Q: The target is a bacterial secondary thiamine-phosphate synthase enzyme, with this sequence: MRQTFTVATPSHAALVPIDREVQSAIDALGLRDGVLHLFTLHTTCALLINENADPDVVGDVLRRLETMVPWQVAGDRHGEGNSAAHVKSLLIGPDLTLPVQDGQPLLGTWQGVFLAEFDGPRRRTVVATALRA

The starting binder is: GELREVLDALRKEFEELGFDEALAMSEAFFEENGLDDSSSLEELAAVFEKNPQSSIVSYIAGMFGGDEEYSEDFSEEQRELLRELYRKFAH

In silico complex, binder last:
Amino acid sequence: MRQTFTVATPSHAALVPIDREVQSAIDALGLRDGVLHLFTLHTTCALLINENADPDVVGDVLRRLETMVPWQVAGDRHGEGNSAAHVKSLLIGPDLTLPVQDGQPLLGTWQGVFLAEFDGPRRRTVVATALRA
Amino acid sequence: GELREVLDALRKEFEELGFDEALAMSEAFFEENGLDDSSSLEELAAVFEKNPQSSIVSYIAGMFGGDEEYSEDFSEEQRELLRELYRKFAH
Repeated sequence: MRQTFTVATPSHAALVPIDREVQSAIDALGLRDGVLHLFTLHTTCALLINENADPDVVGDVLRRLETMVPWQVAGDRHGEGNSAAHVKSLLIGPDLTLPVQDGQPLLGTWQGVFLAEFDGPRRRTVVATALRA
Repeated sequence: GELREVLDALRKEFEELGFDEALAMSEAFFEENGLDDSSSLEELAAVFEKNPQSSIVSYIAGMFGGDEEYSEDFSEEQRELLRELYRKFAH
């Protein structure tokens, strides 16, 4: 029914490819055809799909997110000082729904699955749930 | 010292993963808080209490959890402290 896995994140901000962990969860769940739901248990990271071919795309995404939501803004009141990470997490979302076909996520050529870290380095938890066709 | 095994495990993990920025951040965190290989687990716990929001604190605490393997060098009281640190700070 469910698998849980941990993602170690390398830096303050990062898009961490998790395609291997996703495939391992599909395998462990015995999921051949259906849907895999992924949910992160945190409020300062997110899950997304984006290009996993040109590393400049990752860099550009992170830089633009920082421009849109700067780390320090006058007036932030959250005692941990990481309100920007919470906002970025809110904007992107804590979950993904992936179609699964023949035991593999049905992704386009350029698509990778990422955990987006906004306040790392940390160990992040993802819950994978299978819904069988 | 009591922290040597914990700090060596962290350094080894970051080195094996190629997490150079995380390694540099962790070393800066240790220096800022006066932690080194000879520090006690109680000193580590005090630093965690002062810095509950730190990503480094969260990362280290997370190493104590899950399959909860404890060092043979730690007493039962020390292992219980590690479990408490995991419960409180690994997020």

A: All structures and effects described here are computed, not measured.

Q: The first mutant has lysine in place of Glu13, methionine in place of Leu17, and phenylalanine in place of both Gln53 and Tyr59. What do these binder residues touch, and what happens?

A: On the target, Glu13 forms a salt bridge with Arg123, Leu17 grazes Ala8, and Gln53 touches Glu80 and hydrogen-bonds to Arg122 through backbone. Tyr59 lies against Ala8, Pro121, Arg122 and Arg123. Predicted affinity falls sharply, and no reliable pose emerges. Lysine may repel Arg123, but the four substitutions cannot be judged separately.

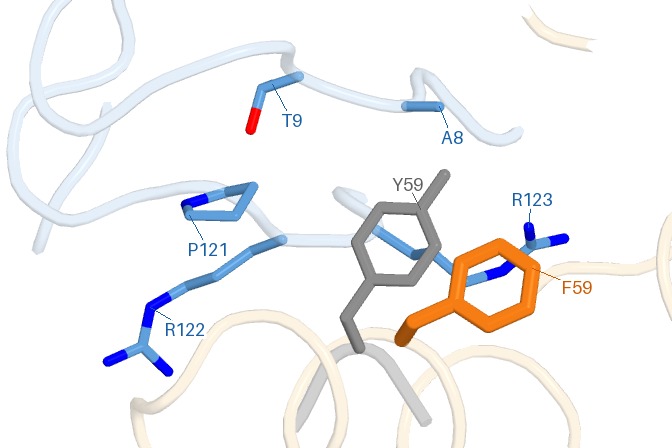
Phenylalanine in place of Tyr59, overlaid on the earlier pose near Ala8 and Pro121 to Arg123, with the old side chain gray, the new orange and target residues blue. Here and below, any dashes link polar atoms that lie close in one sampled model; only those that persist from model to model count as bonds in the text.

Q: What about valine in place of Leu3 and tyrosine in place of Phe19?

A: Leu3 has no consistent target contact, while Phe19, in a loop, rests against the target's Ala8, Thr9 and Pro10. The pair is predicted to stabilize the complex. Tyr19 keeps those contacts and adds a hydrogen bond to Ala8's backbone, a plausible source of the gain, since Val3 stays off the interface. Binder Ala22 gains packing with Pro10, while Gln53 loses its bond to Arg122. This becomes the parent, the best design so far, on which further mutants are built and judged.

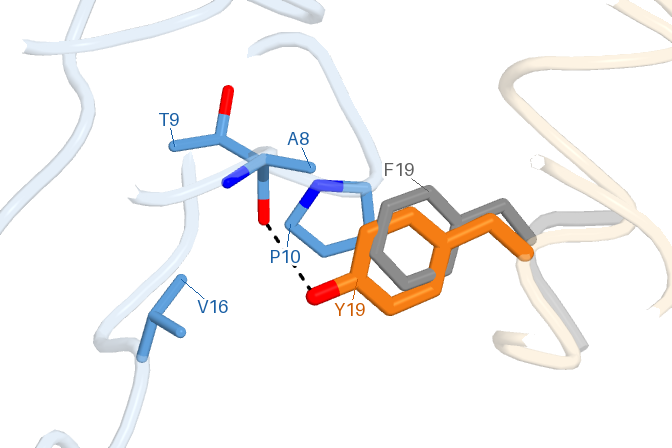
Tyrosine in place of Phe19, beside target Ala8, Thr9 and Pro10.

Q: And arginine in place of Ala22?

A: Ala22, in helix 2, touches the target's Pro10 and Pro121 and shares a backbone hydrogen bond with Pro10. Arginine is predicted to diminish binding greatly. The binder cannot be placed with confidence; a long, charged side chain probably fits poorly against the two prolines.

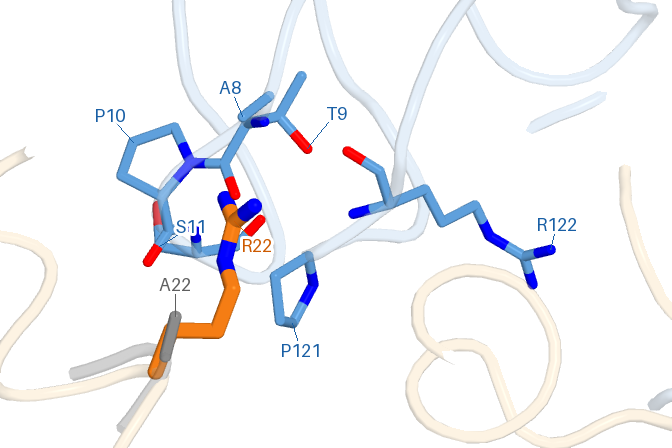
Arginine in place of Ala22, overlaid on the parent's pose near target Pro10 and Pro121.

Q: How does methionine in place of Tyr59 fare?

A: From helix 4, Tyr59 spans the target's Ala8 and Pro121 to Arg123. Predicted affinity decreases steeply. Met59 still touches Pro121 to Arg123, with a backbone hydrogen bond to Arg123, but misses Ala8. Binder Ser55 loses its hold on Gly120 and Pro121, and Ser58 its hydrogen bond to Arg122. The broad ring seems to fill this site and steady its neighbours better than a flexible chain.

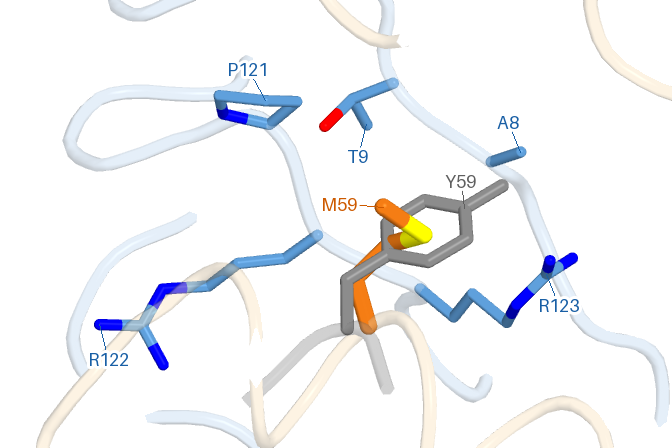
Methionine in place of Tyr59, with target Ala8 and Pro121 to Arg123.

Q: What does proline in place of Gln53 do?

A: Gln53 sits in a loop and touches the target's Glu80. Proline is predicted to be strongly deleterious, leaving no dependable pose. That contact alone hardly explains so large an effect; proline may distort the approach to helix 4.

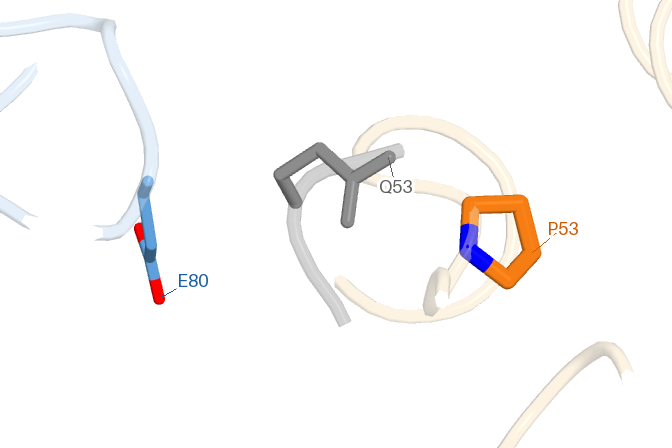
Proline in place of Gln53, overlaid on the parent's pose beside target Glu80.

Q: Suppose the binder has methionine in place of Leu17 and phenylalanine in place of Glu21?

A: Leu17 only brushes the target's Ala8, and Glu21 leans on Ser11. This mutant is predicted to destabilize the complex severely. Its pose is uncertain, and the modest original contacts do not show which substitution is responsible.

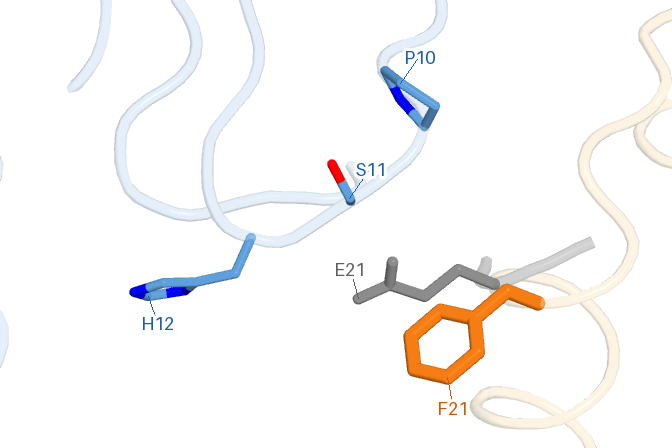
Phenylalanine in place of Glu21, overlaid on the parent's pose near target Pro10, Ser11 and His12.

Q: And glycine in place of Glu21, with phenylalanine in place of Tyr59?

A: Glu21 meets the target's Ser11, and Tyr59 covers Ala8 and Pro121 to Arg123. Predicted affinity falls a long way, with no trustworthy placement. Glycine could loosen helix 2, or the tyrosine hydroxyl could matter; this pair cannot distinguish the two.

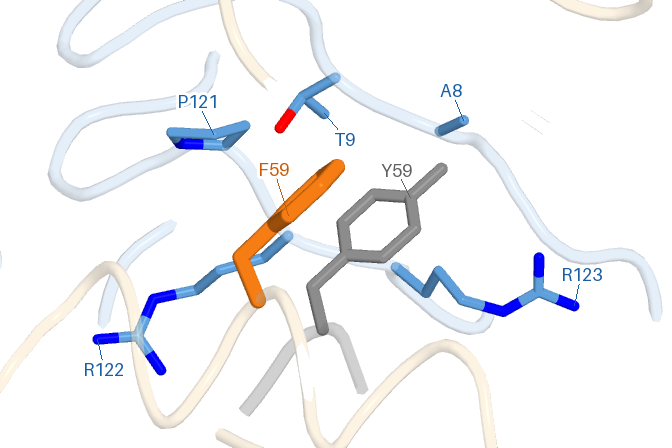
Phenylalanine in place of Tyr59, overlaid on the parent's pose near target Ala8 and Pro121 to Arg123.

Q: What follows from isoleucine in place of Glu21, tryptophan in place of Met25, methionine in place of Gln53 and histidine in place of Ser55?

A: The first three touch the target's Ser11, Pro121 and Glu80, respectively. Ser55 nestles against Gly120 to Arg122, hydrogen-bonding to the backbone of Gly120 and Pro121. The combination is predicted to be highly deleterious. No clear binding mode remains. Larger rings at 25 and 55 may crowd the target loop, though neither is tested alone.

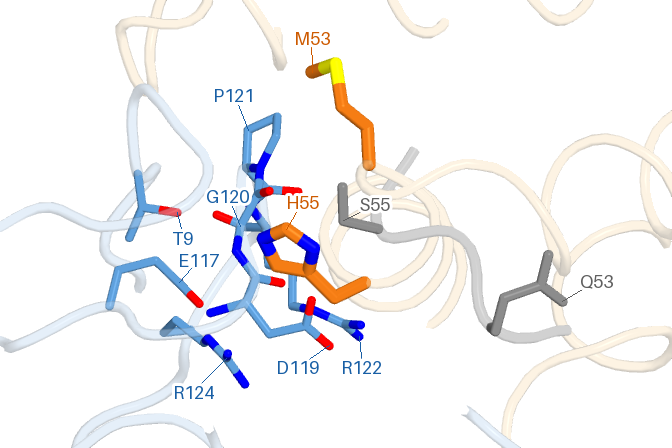
Histidine in place of Ser55 and methionine in place of Gln53, overlaid on the parent's pose near target Asp119 to Arg122.

Q: How about tryptophan in place of Tyr19, valine in place of Ala22, glutamine in place of Ser55 and glutamate in place of His91?

A: Tyr19 lies along the target's Ala8 to Pro10, Ala22 meets Pro10 and Pro121, Ser55 holds Gly120 to Arg122, and His91 has a backbone hydrogen bond with Arg122. Together the substitutions are predicted to diminish binding drastically, and the pose is unresolved. Three enlarge closely fitted residues, so crowding is plausible.

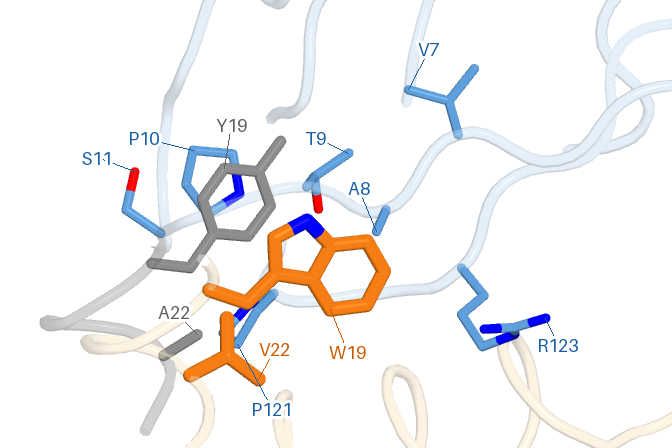
Tryptophan in place of Tyr19 and valine in place of Ala22, overlaid on the parent's pose near target Ala8 to Pro10 and Pro121.

Q: What if phenylalanine goes back in place of Tyr19?

A: Tyr19 touches the target's Ala8 to Pro10 and hydrogen-bonds to Ala8's backbone. Predicted affinity decreases. Phe19 retains the packing but lacks the bond, and binder Ala22 loses its packing with Pro10. With Val3 still present, this isolates tyrosine's contribution and suggests that its hydroxyl anchors the loop.

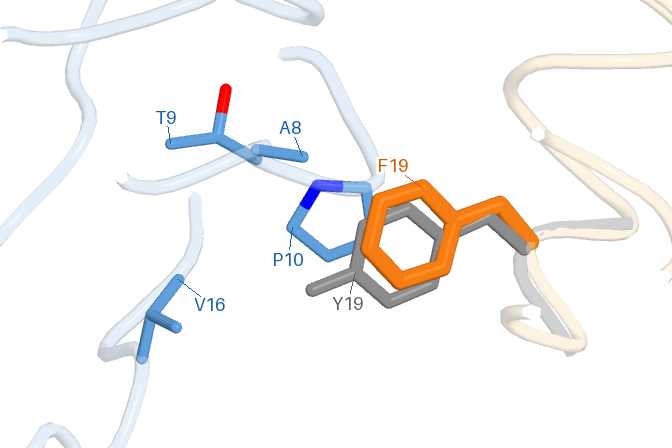
Phenylalanine in place of Tyr19, beside target Ala8, Thr9 and Pro10.

Q: And histidine in place of Gly62?

A: Gly62, in helix 4, scarcely reaches the target's Arg123. Histidine is predicted to boost binding. It lies against Thr6 and Arg123 and hydrogen-bonds to Thr125, although binder Ile56 and Tyr59 lose contact with Pro121. The polar ring apparently fills vacant space over the target's strands, where threonine offers a hydrogen-bond partner. This mutant becomes the parent.

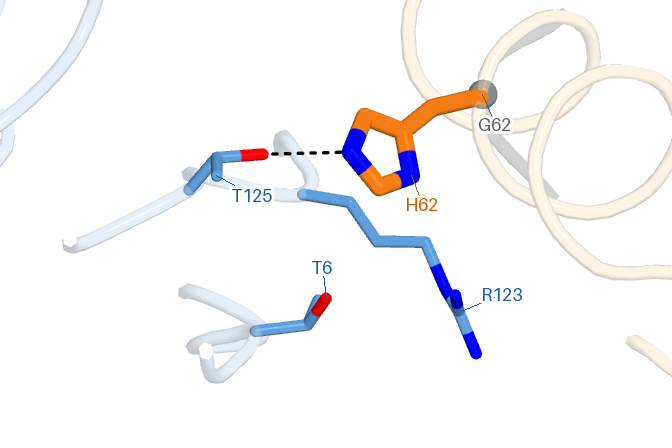
Histidine in place of Gly62, with target Thr6, Arg123 and Thr125.

Q: What happens with proline in place of Tyr59?

A: In this parent, Tyr59 contacts the target's Ala8, Arg122 and Arg123. Proline is predicted to destabilize the complex greatly, and no convincing pose is found. Like methionine it removes the aromatic surface, and it probably disrupts helix 4 too.

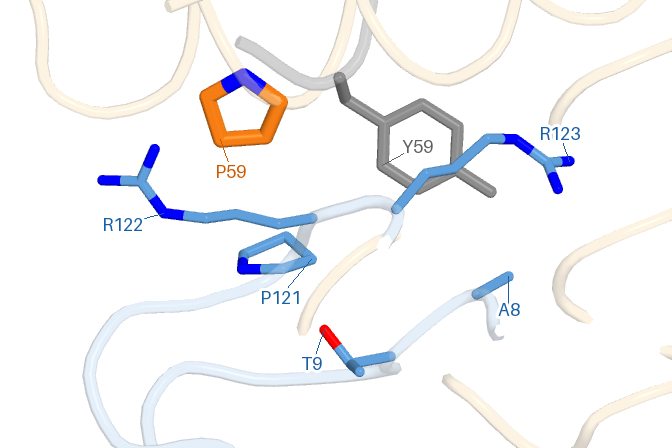
Proline in place of Tyr59, with target Ala8, Arg122 and Arg123.

Q: What about lysine in place of Leu7, arginine in place of Lys12, phenylalanine in place of Gly66 and valine in place of His91?

A: Only His91 engages the target consistently, through a backbone hydrogen bond with Arg122. Predicted affinity rises. Val91 keeps that bond, Lys7 and Arg12 make no lasting target contact, and Phe66 reaches from its loop to Thr4 and Thr125. Wider coverage of the strands may explain the gain, but no substitution is isolated. All four carry into the new parent.

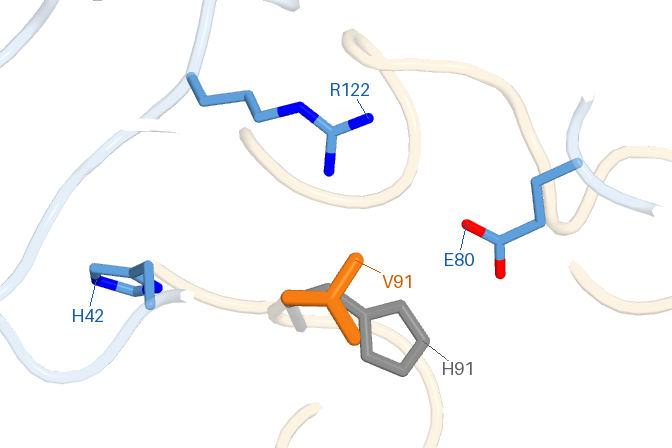
Valine in place of His91, near target His42, Glu80 and Arg122.

Q: And proline in place of Glu13, isoleucine in place of Leu17, arginine in place of Tyr19 and leucine in place of Val91?

A: On the target, Glu13 pairs with Arg123, Leu17 skims Ala8, Tyr19 holds Ala8 to Pro10, and Val91 bonds to Arg122 through backbone. A large decrease in affinity is predicted, without a credible pose. Losing the salt bridge, putting proline in helix 1 and removing the tyrosine could each contribute.

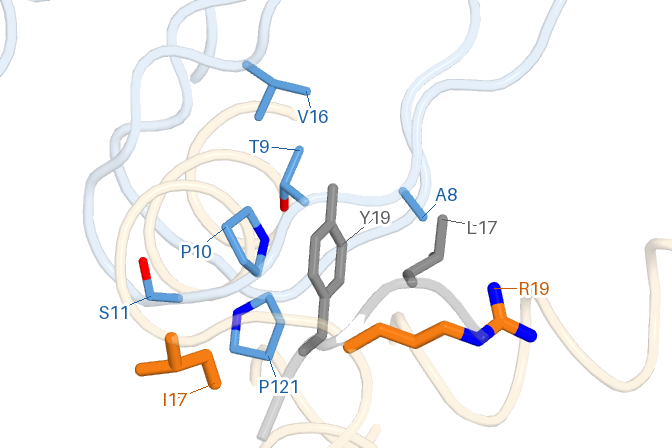
Arginine in place of Tyr19 and isoleucine in place of Leu17, overlaid on the parent's pose near target Ala8 to Pro10.

Q: How does glutamate in place of Ser58 compare?

A: Ser58, in helix 4, touches and hydrogen-bonds to the target's Arg122. Glutamate is predicted to be deleterious. It does form a salt bridge with Arg122, while binder Asp67 gains one with Arg123 and Val91 gains backbone bonds with Thr43. However, His62 loses Thr6 and Thr125, and Phe66 loses Thr125. The longer side chain may shift the binder off the strands, outweighing the new charge pairs.

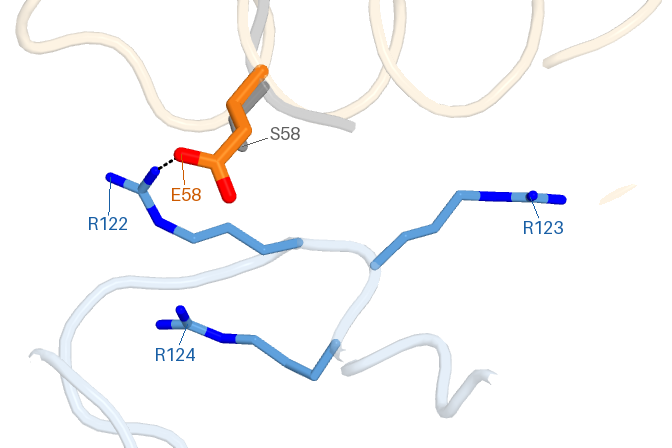
Glutamate in place of Ser58, beside target Arg122 to Arg124.

Q: And tyrosine in place of His62?

A: His62 touches the target's Thr6 and Arg123 and hydrogen-bonds to Thr125. Predicted affinity falls. Tyr62 keeps the packing but not the bond. Binder Ser58, Tyr59 and Met63 lose packing with Arg122, Ala8 and Arg123, respectively, while Ile56 gains Pro121, Asp67 gains Arg123 and Val91 gains Thr43. Histidine's smaller ring seems better placed to bond with Thr125.

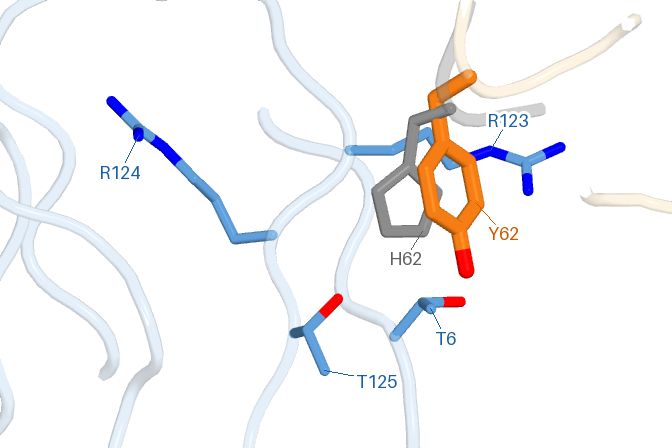
Tyrosine in place of His62, with target Thr6, Arg123 and Thr125.

Q: Which design is best overall?

A: The parent carrying Val3, Lys7, Arg12, Tyr19, His62, Phe66 and Val91, whose predicted affinity is far above the start's and whose modelled interface is confident: GEVREVKDALRREFEELGYDEALAMSEAFFEENGLDDSSSLEELAAVFEKNPQSSIVSYIAHMFGFDEEYSEDFSEEQRELLRELYRKFAV

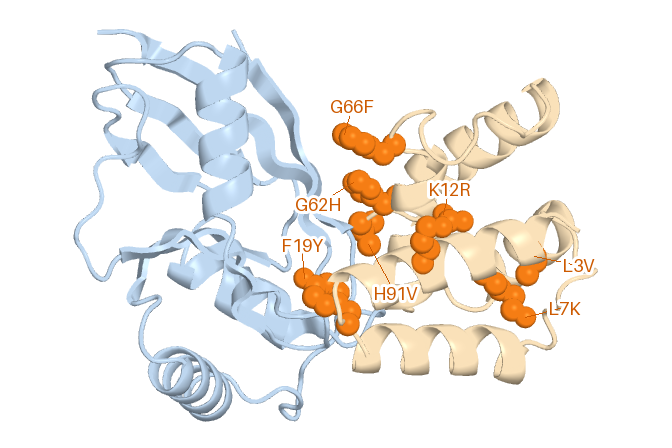
The final complex, with the target pale blue, the binder pale orange and side chains that differ from the start as orange spheres.

Q: What does this target want from a binder?

A: The predictions favor coverage of the target's Ala8 to Pro10, Gly120 to Arg123 and adjoining strand threonines. Single substitutions support tyrosine at binder position 19, bonding to Ala8's backbone; tyrosine at 59, spanning Ala8 and Pro121 to Arg123; and histidine at 62, bonding to Thr125. They also favor small residues close to the target, alanine at 22 and serine at 58.

An acidic residue at 13 facing Arg123, serine at 55 against the target loop's backbone and an aromatic at 66 over Thr4 and Thr125 look suitable, though they change only in combinations. The predictions argue against proline at 53 or 59, bulk at snug positions, and extra salt bridges gained at the expense of the strand contacts.